The target is a Pseudomonas protein annotated as fructose-bisphosphate aldolase, and the sequence used may be only one domain of it. The binding site is a mostly helical surface on which nonpolar side chains are mixed with polar and charged ones.

Target sequence: MNTQNRYIPLSTNFTTIPVLVIDTNASLDDLQTSAYQRLQAASDLLETMTCVSLVTTCDKDFTHVTNAAYLLVREGCDLLQLVQQRTMALSRQVAQ

The binder is a helical miniprotein of 81 residues, with this starting sequence: SEAEKLLKFKNAKEALEEIFKIAKNKKKRKELIKFYQDNQDKFKETFSPYEAYGIKKFIAIIGFVSDEELRKKGKKILKSN

Here is the predicted structure of the unmutated complex.
């Protein structure tokens, strides 16, 4: 049976009830694009930081930057994990 | 070492969570970043290519936002393959 939950929560909700979910009816291409966008945003953040002279020494600035990067990277990985699972499932169906 | 358990996690979600937890302690950041630099190949073996890439970027960001010494290490990490 190729049935599964339509909505899978992102690992970044950190709430009692998850608000942010992945719609598993999304195409494989859209899942990959969404993952790329998040990882690219993290890379762009790093590129910007290499161009500015600002070095943070306060715990609040550290938390703000690392929280944003953490969300982007973790969500990108959540999406890629789903892409990998669907790609492997498709490969298994074809081989059988 | 405390950082060695990072390579025992089954997925990047757990590893990133532990990295973030370790990095909140300023005294632990230097050793965390050094452990990553010394073990980059093991991270590539343990995690999928995109997961390993995400971990690499997160470690680099931790370096950039910490202090001048660790910012230089973050730059080296970004340039490494």
């Amino acid at each position: 049976m190729n049935t599964q939950n339509r909505y899978i929560p992102l690992s970044t909700n950190f709430t009692t009830i998850p608000v942010l979910v992945i719609d598993t009816n999304a195409s494989l291409d859209d899942l990959q694009t969404s993952a790329y966008q998040r990882l690219q945003a993290a890379s762009d953040l790093l590129e910007t930081m290499t161009c500015v002279s600002l070095v943070t020494t306060c715990d609040k600035d550290f938390t703000h930057v690392t929280n944003a990067a953490y969300l982007l990277v973790r969500e990108g990985c959540d999406l890629l994990q789903l892409v990998q699972q669907r790609t492997m499932a498709l490969s298994r169906q074809v081989a059988q | 070492s405390e950082a060695e358990k990072l390579l025992k996690f089954k997925n990047a979600k757990e590893a990133l969570e532990e990295i973030f937890k370790i990095a909140k302690n300023k005294k632990k950041r230097k050793e965390l970043i050094k452990f990553y630099q010394d073990n980059q190949d093991k991270f590539k073996e343990t995690f999928s290519p995109y997961e390993a890439y995400g971990i690499k970027k997160f470690i680099a960001i931790i370096g950039f936002v910490s202090d001048e010494e660790l910012r230089k290490k973050g730059k080296k990490i970004l340039k490494s393959n």

All structures and binding effects described here are inferred by computation, not measured. Each variant is made from the running best, initially the starting design, and compared with it. Mutations always refer to the binder.

The first variant combines K13R, E51K and R71Q. Binder Lys13 packs against target Ser11 and Arg74, Glu51 rests on target Cys77, and Arg71 grazes target Ser53 and Val55. Predicted binding is weaker, and the variant cannot be placed reliably on the target. A charge reversal and a charge removal are both involved, but no single cause can be assigned.

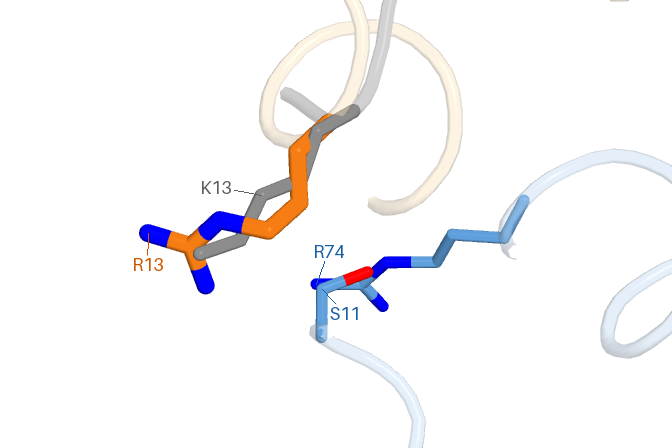
K13R near target Ser11 and Arg74, with the old side chain in gray, the new one in orange and target residues in blue. The close-ups each come from a single predicted structure, whose polar contacts are dashed; only those that persist from model to model count as bonds in the text.

G54M and L78I alter a glycine that lies just within reach of target Val73 and a leucine that packs on target Leu46. The pair is computed to be unfavorable. With no dependable model of the complex, the added bulk at 54 cannot be separated from the altered branching at 78.

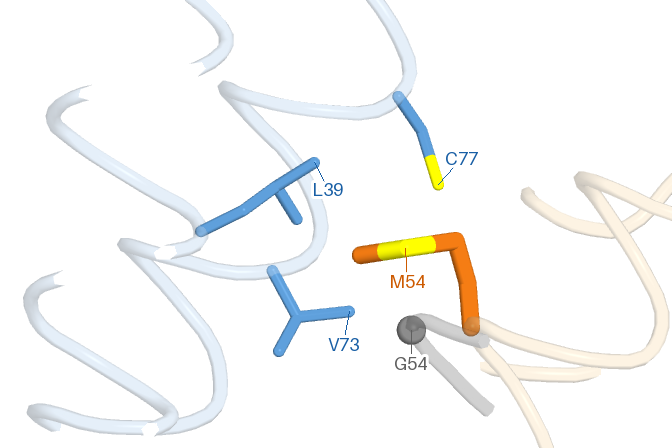
G54M with target Leu39, Val73 and Cys77.

K13R alone replaces the lysine lying against target Ser11 and Arg74. It is predicted to impair binding and leaves the binder's position uncertain. The charge is conserved, so the larger guanidinium group may be harder to accommodate beside the target's own arginine.

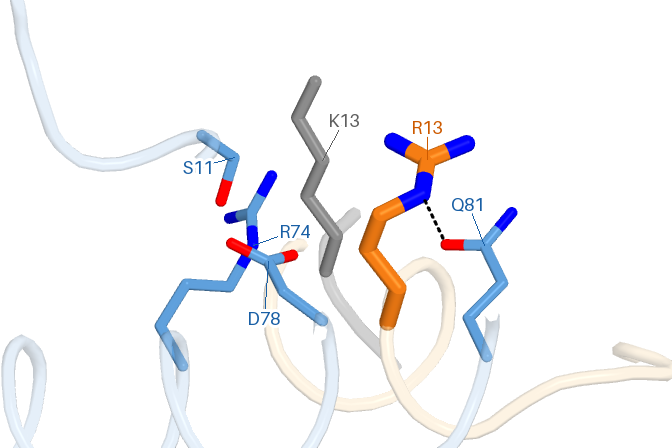
K13R with target Ser11, Arg74, Asp78 and Gln81.

I61L and V65M both fall in binder helix 4. Ile61 contacts target Leu46 and Ala69, while binder Val65 packs on target Phe62 and Val65 and makes a backbone hydrogen bond to Thr56. Predicted binding is reduced, with no well-defined arrangement. Both replacements are hydrophobic, which suggests that shape matters at one or both positions.

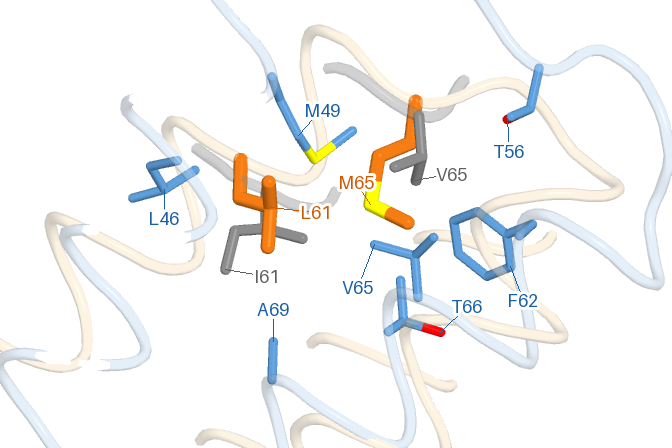
I61L and V65M overlaid on the earlier design's pose, near target Leu46, Phe62, Val65 and Ala69.

Another variant carries A23R, F58M and S66V. Binder Phe58 lies across target Thr66, Ala69 and Tyr70, whereas Ala23 only brushes target Phe62, and Ser66 brushes Thr56 and Phe62. The set is expected to hurt binding and yields no trustworthy complex. Loss of the aromatic ring is one possible cause among the three changes.

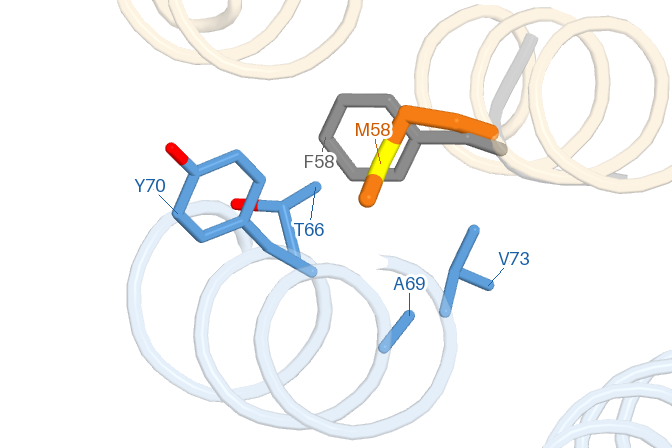
F58M superimposed on the earlier design's pose, with target Thr66, Ala69, Tyr70 and Val73.

I61R replaces the isoleucine seated on target Leu46 and Ala69. Predicted binding is weaker, and the binder's placement is unresolved. Arginine would probably have to bury its charge among nonpolar side chains that cannot compensate for the lost hydration.

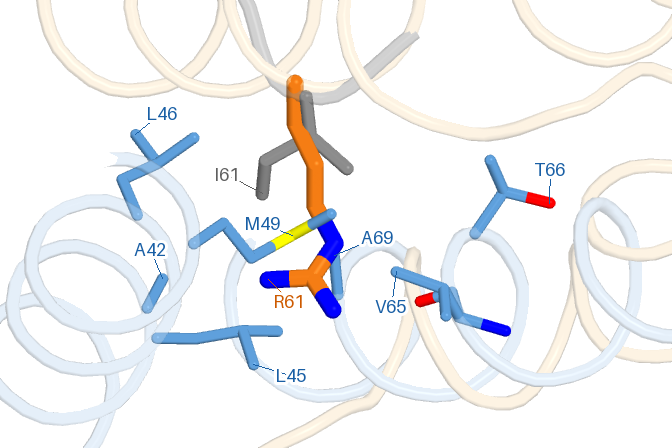
I61R laid onto the earlier design's pose, among target Leu45, Leu46, Met49 and Ala69.

G63A and F64V change adjacent residues: Gly63 has no persistent target contact, and Phe64 packs on target Leu46, Met49 and Thr50. Predicted binding is greatly improved, and this variant becomes the running best. Val64 keeps the same partners, and Ala63 stays clear of the target. Binder Phe20, Lys57 and Ile61 gain contacts with target Asn67, Ser43 and Leu45, respectively, while binder Leu16 leaves target Tyr70 and the backbone bond to Thr56 is lost. The smaller valine may let the helix settle differently, and alanine may stabilize it, but neither is tested alone.

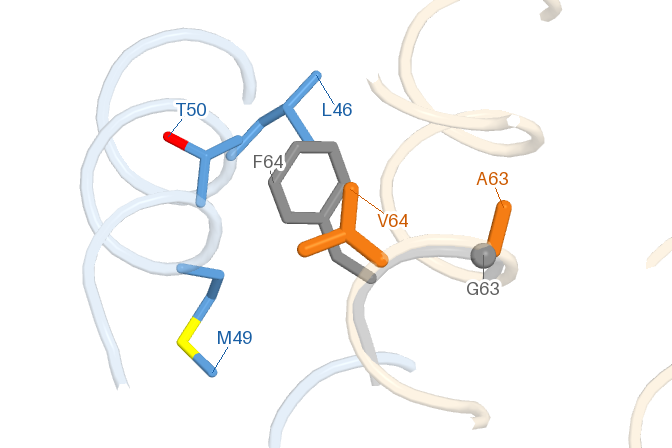
G63A and F64V with target Leu46, Met49 and Thr50.

K13I removes the charge from the residue touching target Ser11 and Arg74. Predicted binding is essentially unchanged, and the mutation is not kept. Ile13 retains Arg74 and trades Ser11 for Cys77, which binder Glu51 also contacts. A positive charge thus appears unnecessary here.

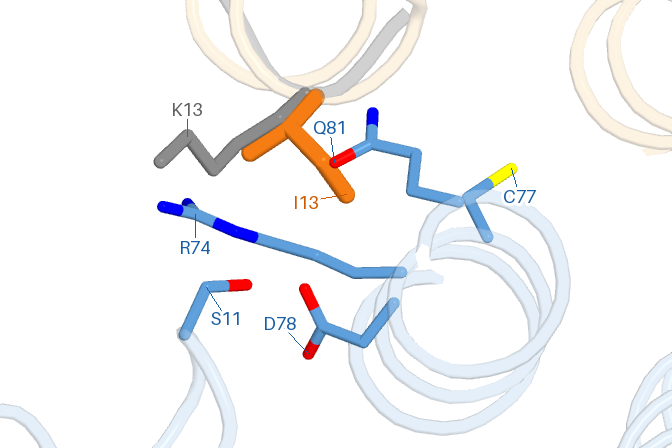
K13I with target Ser11, Arg74 and Cys77.

K13E, E17F and V65I are introduced together. Lys13 meets target Ser11 and Arg74, Glu17 now only skims target Tyr70 and Arg74, and binder Val65 sits against target Met49, Phe62 and Val65. The combination is computed to be strongly unfavorable. Glu13 and Ile65 keep their predecessors' partners, and Phe17 only grazes Tyr70, so the contacts do little to explain the drop.

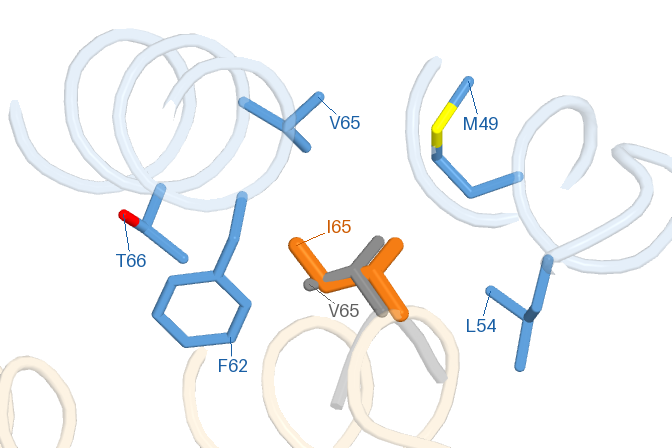
V65I with target Met49, Phe62 and Val65.

The next variant contains L16M, G54H and I61L. Leu16 packs on target Val73, Gly54 faintly touches target Leu39 and Val73, and Ile61 contacts target Leu45, Leu46, Val65 and Ala69. Predicted binding is much weaker. Met16 keeps Val73, and His54 reaches Leu39 and Cys77. Leu61 exchanges Leu45 and Ala69 for Met49, and binder Tyr53 and Lys57 lose their hydrogen bond and packing, respectively, with target Ser43. A polar ring against nonpolar residues or the altered shape at 61 could be responsible.

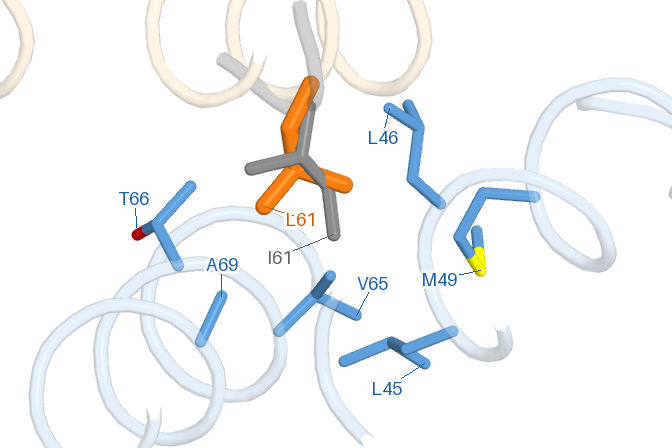
I61L with target Leu45, Leu46, Met49, Val65 and Ala69.

S66A and K75E affect a serine at the fringe of target Phe62 and a lysine that packs on target Thr50. Together they are predicted to impair binding. Ala66 makes only glancing contact with target Leu54 and Phe62, Glu75 loosens from Thr50, and the interactions with target Ser43 and Leu45 fall away. These losses suggest a small shift of the binder.

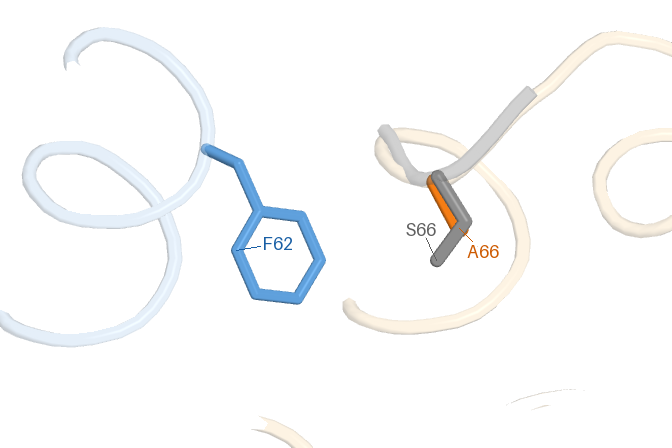
S66A beside target Phe62.

K57L replaces a lysine that hydrogen-bonds to target Ser43 and packs on Ser43 and Leu46. The mutation is computed to be favorable and joins the running best. Leu57 packs only on Ser43; binder Tyr53 loses its hydrogen bond to that serine, and Ile61 loses target Leu45 and Val65. The contacts do not account for the gain, which may come from removing a charge from largely nonpolar surroundings.

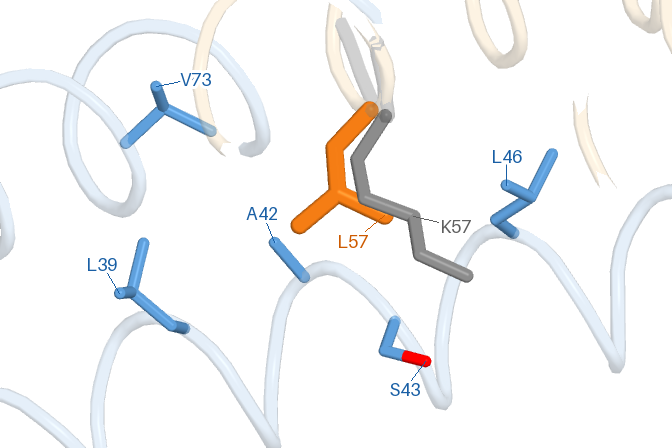
K57L with target Leu39, Ala42, Ser43 and Leu46.

A60R lengthens a small side chain resting on target Leu46. Predicted binding is sharply reduced. Arg60 still touches Leu46, but binder Phe58, Glu68 and Arg71 separate from target Thr66, Leu54 and Thr50, respectively. The bulky, charged group probably disturbs how the binder sits.

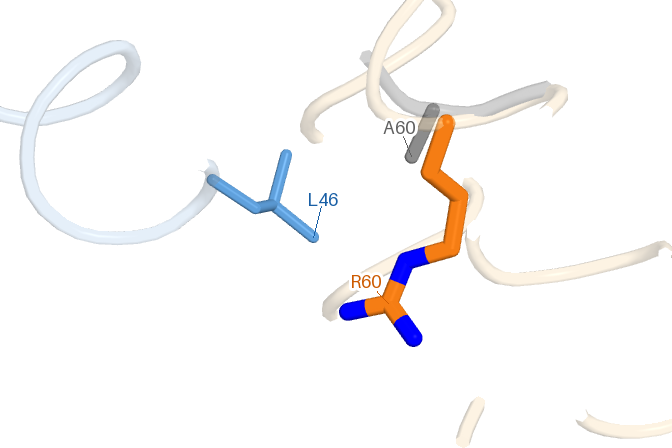
A60R beside target Leu46.

Y50A, F58L and V65M are then combined. Tyr50 packs on target Cys77, Leu80 and Gln81 and hydrogen-bonds to Gln84; Phe58 covers target Thr66, Ala69 and Tyr70; and binder Val65 meets target Met49, Phe62 and Val65. Predicted binding stays about the same, and the running best stands. Ala50 keeps only Leu80 and Leu58 only Tyr70, while Met65 adds target Asp61 and binder Ile61 regains target Leu45 and Val65. Gains in one region may offset losses in the other.

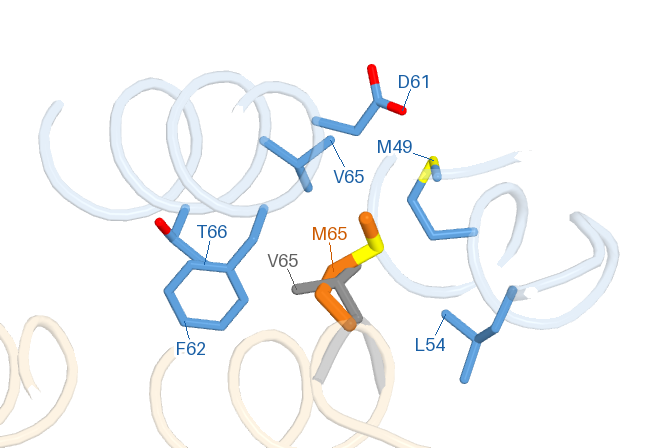
V65M with target Met49, Asp61, Phe62 and Val65.

L16A and Y50V shorten the leucine on target Val73 and Arg74 and the tyrosine on target Cys77, Leu80, Gln81 and Gln84. The pair is expected to hurt binding considerably. Ala16 merely grazes target Tyr70, and Val50 retains only Leu80. Since a small residue at 50 is tolerated in the preceding variant, lost Leu16 packing is the likelier cause, though it is not isolated.

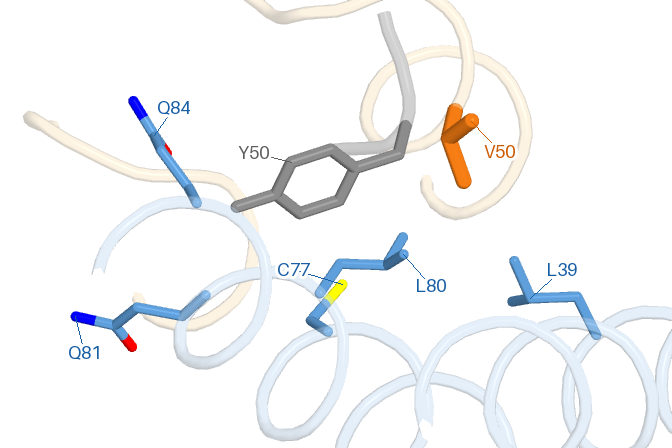
Y50V with target Cys77, Leu80, Gln81 and Gln84.

R29L and V65Y change two binder residues that pack on target Phe62, the valine also touching target Met49 and Val65. Predicted binding is far weaker. Leu29 has no lasting target contact, whereas Tyr65 extends to target Thr57 and Asp61, and binder Phe58 loses target Thr66. Either uncovering Phe62 or crowding it with a ring could explain the result.

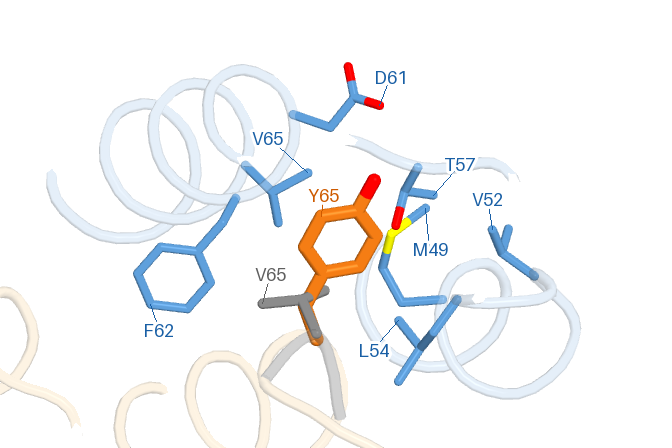
V65Y with target Met49, Thr57, Asp61, Phe62 and Val65.

K13I, G54M and K75I replace the lysine on target Ser11 and Arg74, the glycine near target Val73, and the lysine on target Thr50. Predicted binding is stronger, and all three are carried forward. Ile13 packs on Arg74 and Cys77, Ile75 only skims Thr50, and Met54 spans target Leu39, Val73, Gly76 and Cys77. Binder Asn11 also gains a hydrogen bond to target Gln81. Filling the space left by glycine plausibly helps, but G54M is not isolated, and its earlier pairing with L78I shows that context matters.

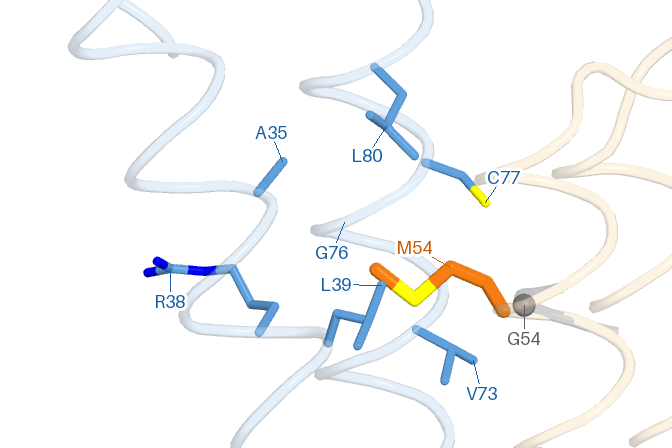
G54M with target Leu39, Val73, Gly76 and Cys77.

F20Y and M54L modify the phenylalanine on target Thr66, Asn67 and Tyr70 and the newly introduced methionine on target Leu39, Val73, Gly76 and Cys77. Predicted binding shows little change, so neither is retained. Leu54 has the same partners as methionine, and Tyr20 adds hydrogen bonds to Thr66 and Asn67. Those bonds may only repay the cost of taking the hydroxyl out of water.

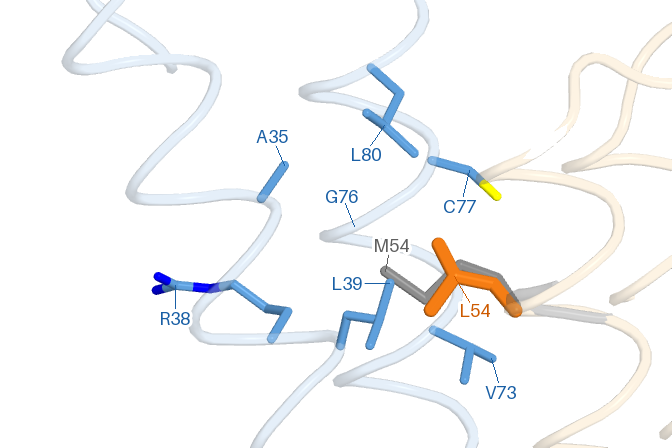
M54L with target Leu39, Val73, Gly76 and Cys77.

I62D and R71W replace an isoleucine on target Phe62 and an arginine that packs on target Thr50 and Leu54 while hydrogen-bonding to the backbone of Met49, Thr50 and Val52. The pair is predicted to impair binding severely, and no reliable complex emerges. Aspartate is a poor partner for an aromatic face, and tryptophan cannot reproduce arginine's hydrogen-bond network, so either may contribute.

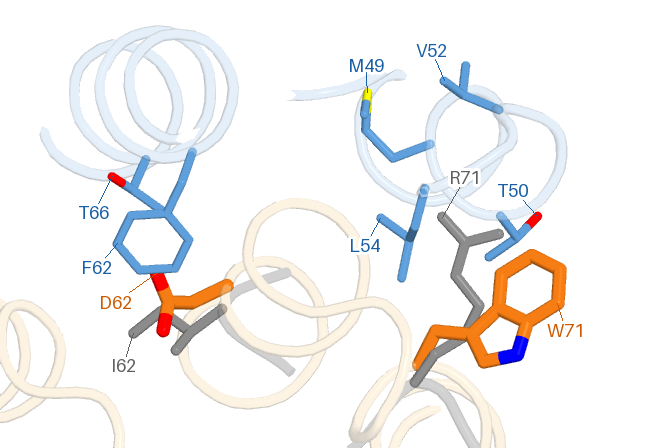
I62D and R71W overlaid on the earlier design's pose, with target Met49, Thr50, Val52, Leu54 and Phe62.

The best design overall carries K13I, G54M, K57L, G63A, F64V and K75I. Its predicted binding is much stronger than that of the starting design, and its interface is modelled with confidence.

Final sequence: SEAEKLLKFKNAIEALEEIFKIAKNKKKRKELIKFYQDNQDKFKETFSPYEAYMIKLFIAIIAVVSDEELRKKGIKILKSN

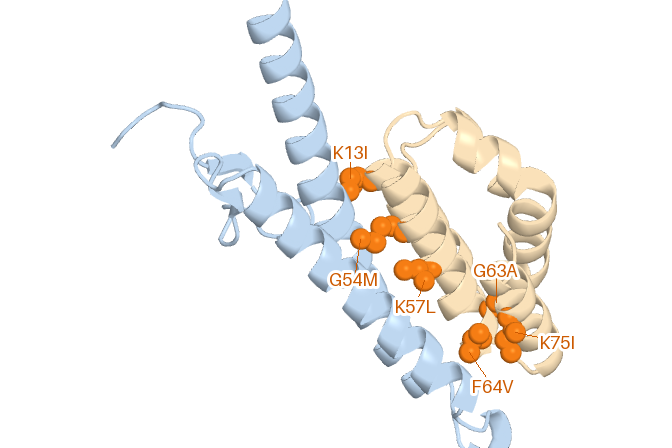
The final complex, with the target in pale blue, the binder in pale orange and side chains that differ from the start as orange spheres.

The predictions favor a binder whose helix 4 presents a nonpolar face of well-matched side chains. Small Ala60, branched Ile61 and compact Val64 cover target Leu46, while binder Ile62 and Val65, joined by Arg29, meet target Phe62. Leucine is preferred to lysine at 57, beside target Leu39 and Ser43. Methionine or leucine at 54 fills the space by target Leu39, Val73 and Cys77.

Around this core, the favored design places Leu16 on target Val73, aromatic residues at 20 and 58 on target Tyr70, and Arg71 against the target backbone near Thr50. Position 13 accepts lysine or isoleucine, and the large rings at 50 and 58 appear replaceable in at least one combination.

The clearest substitutions to avoid are arginine at 13, 60 and 61, each computed to be unfavorable on its own. Combined mutations also argue, less directly, against shortening Leu16, putting leucine at 61, a charge at 62 or a ring at 65, and replacing Arg71. Extra contacts or hydrogen bonds do not by themselves ensure stronger predicted binding.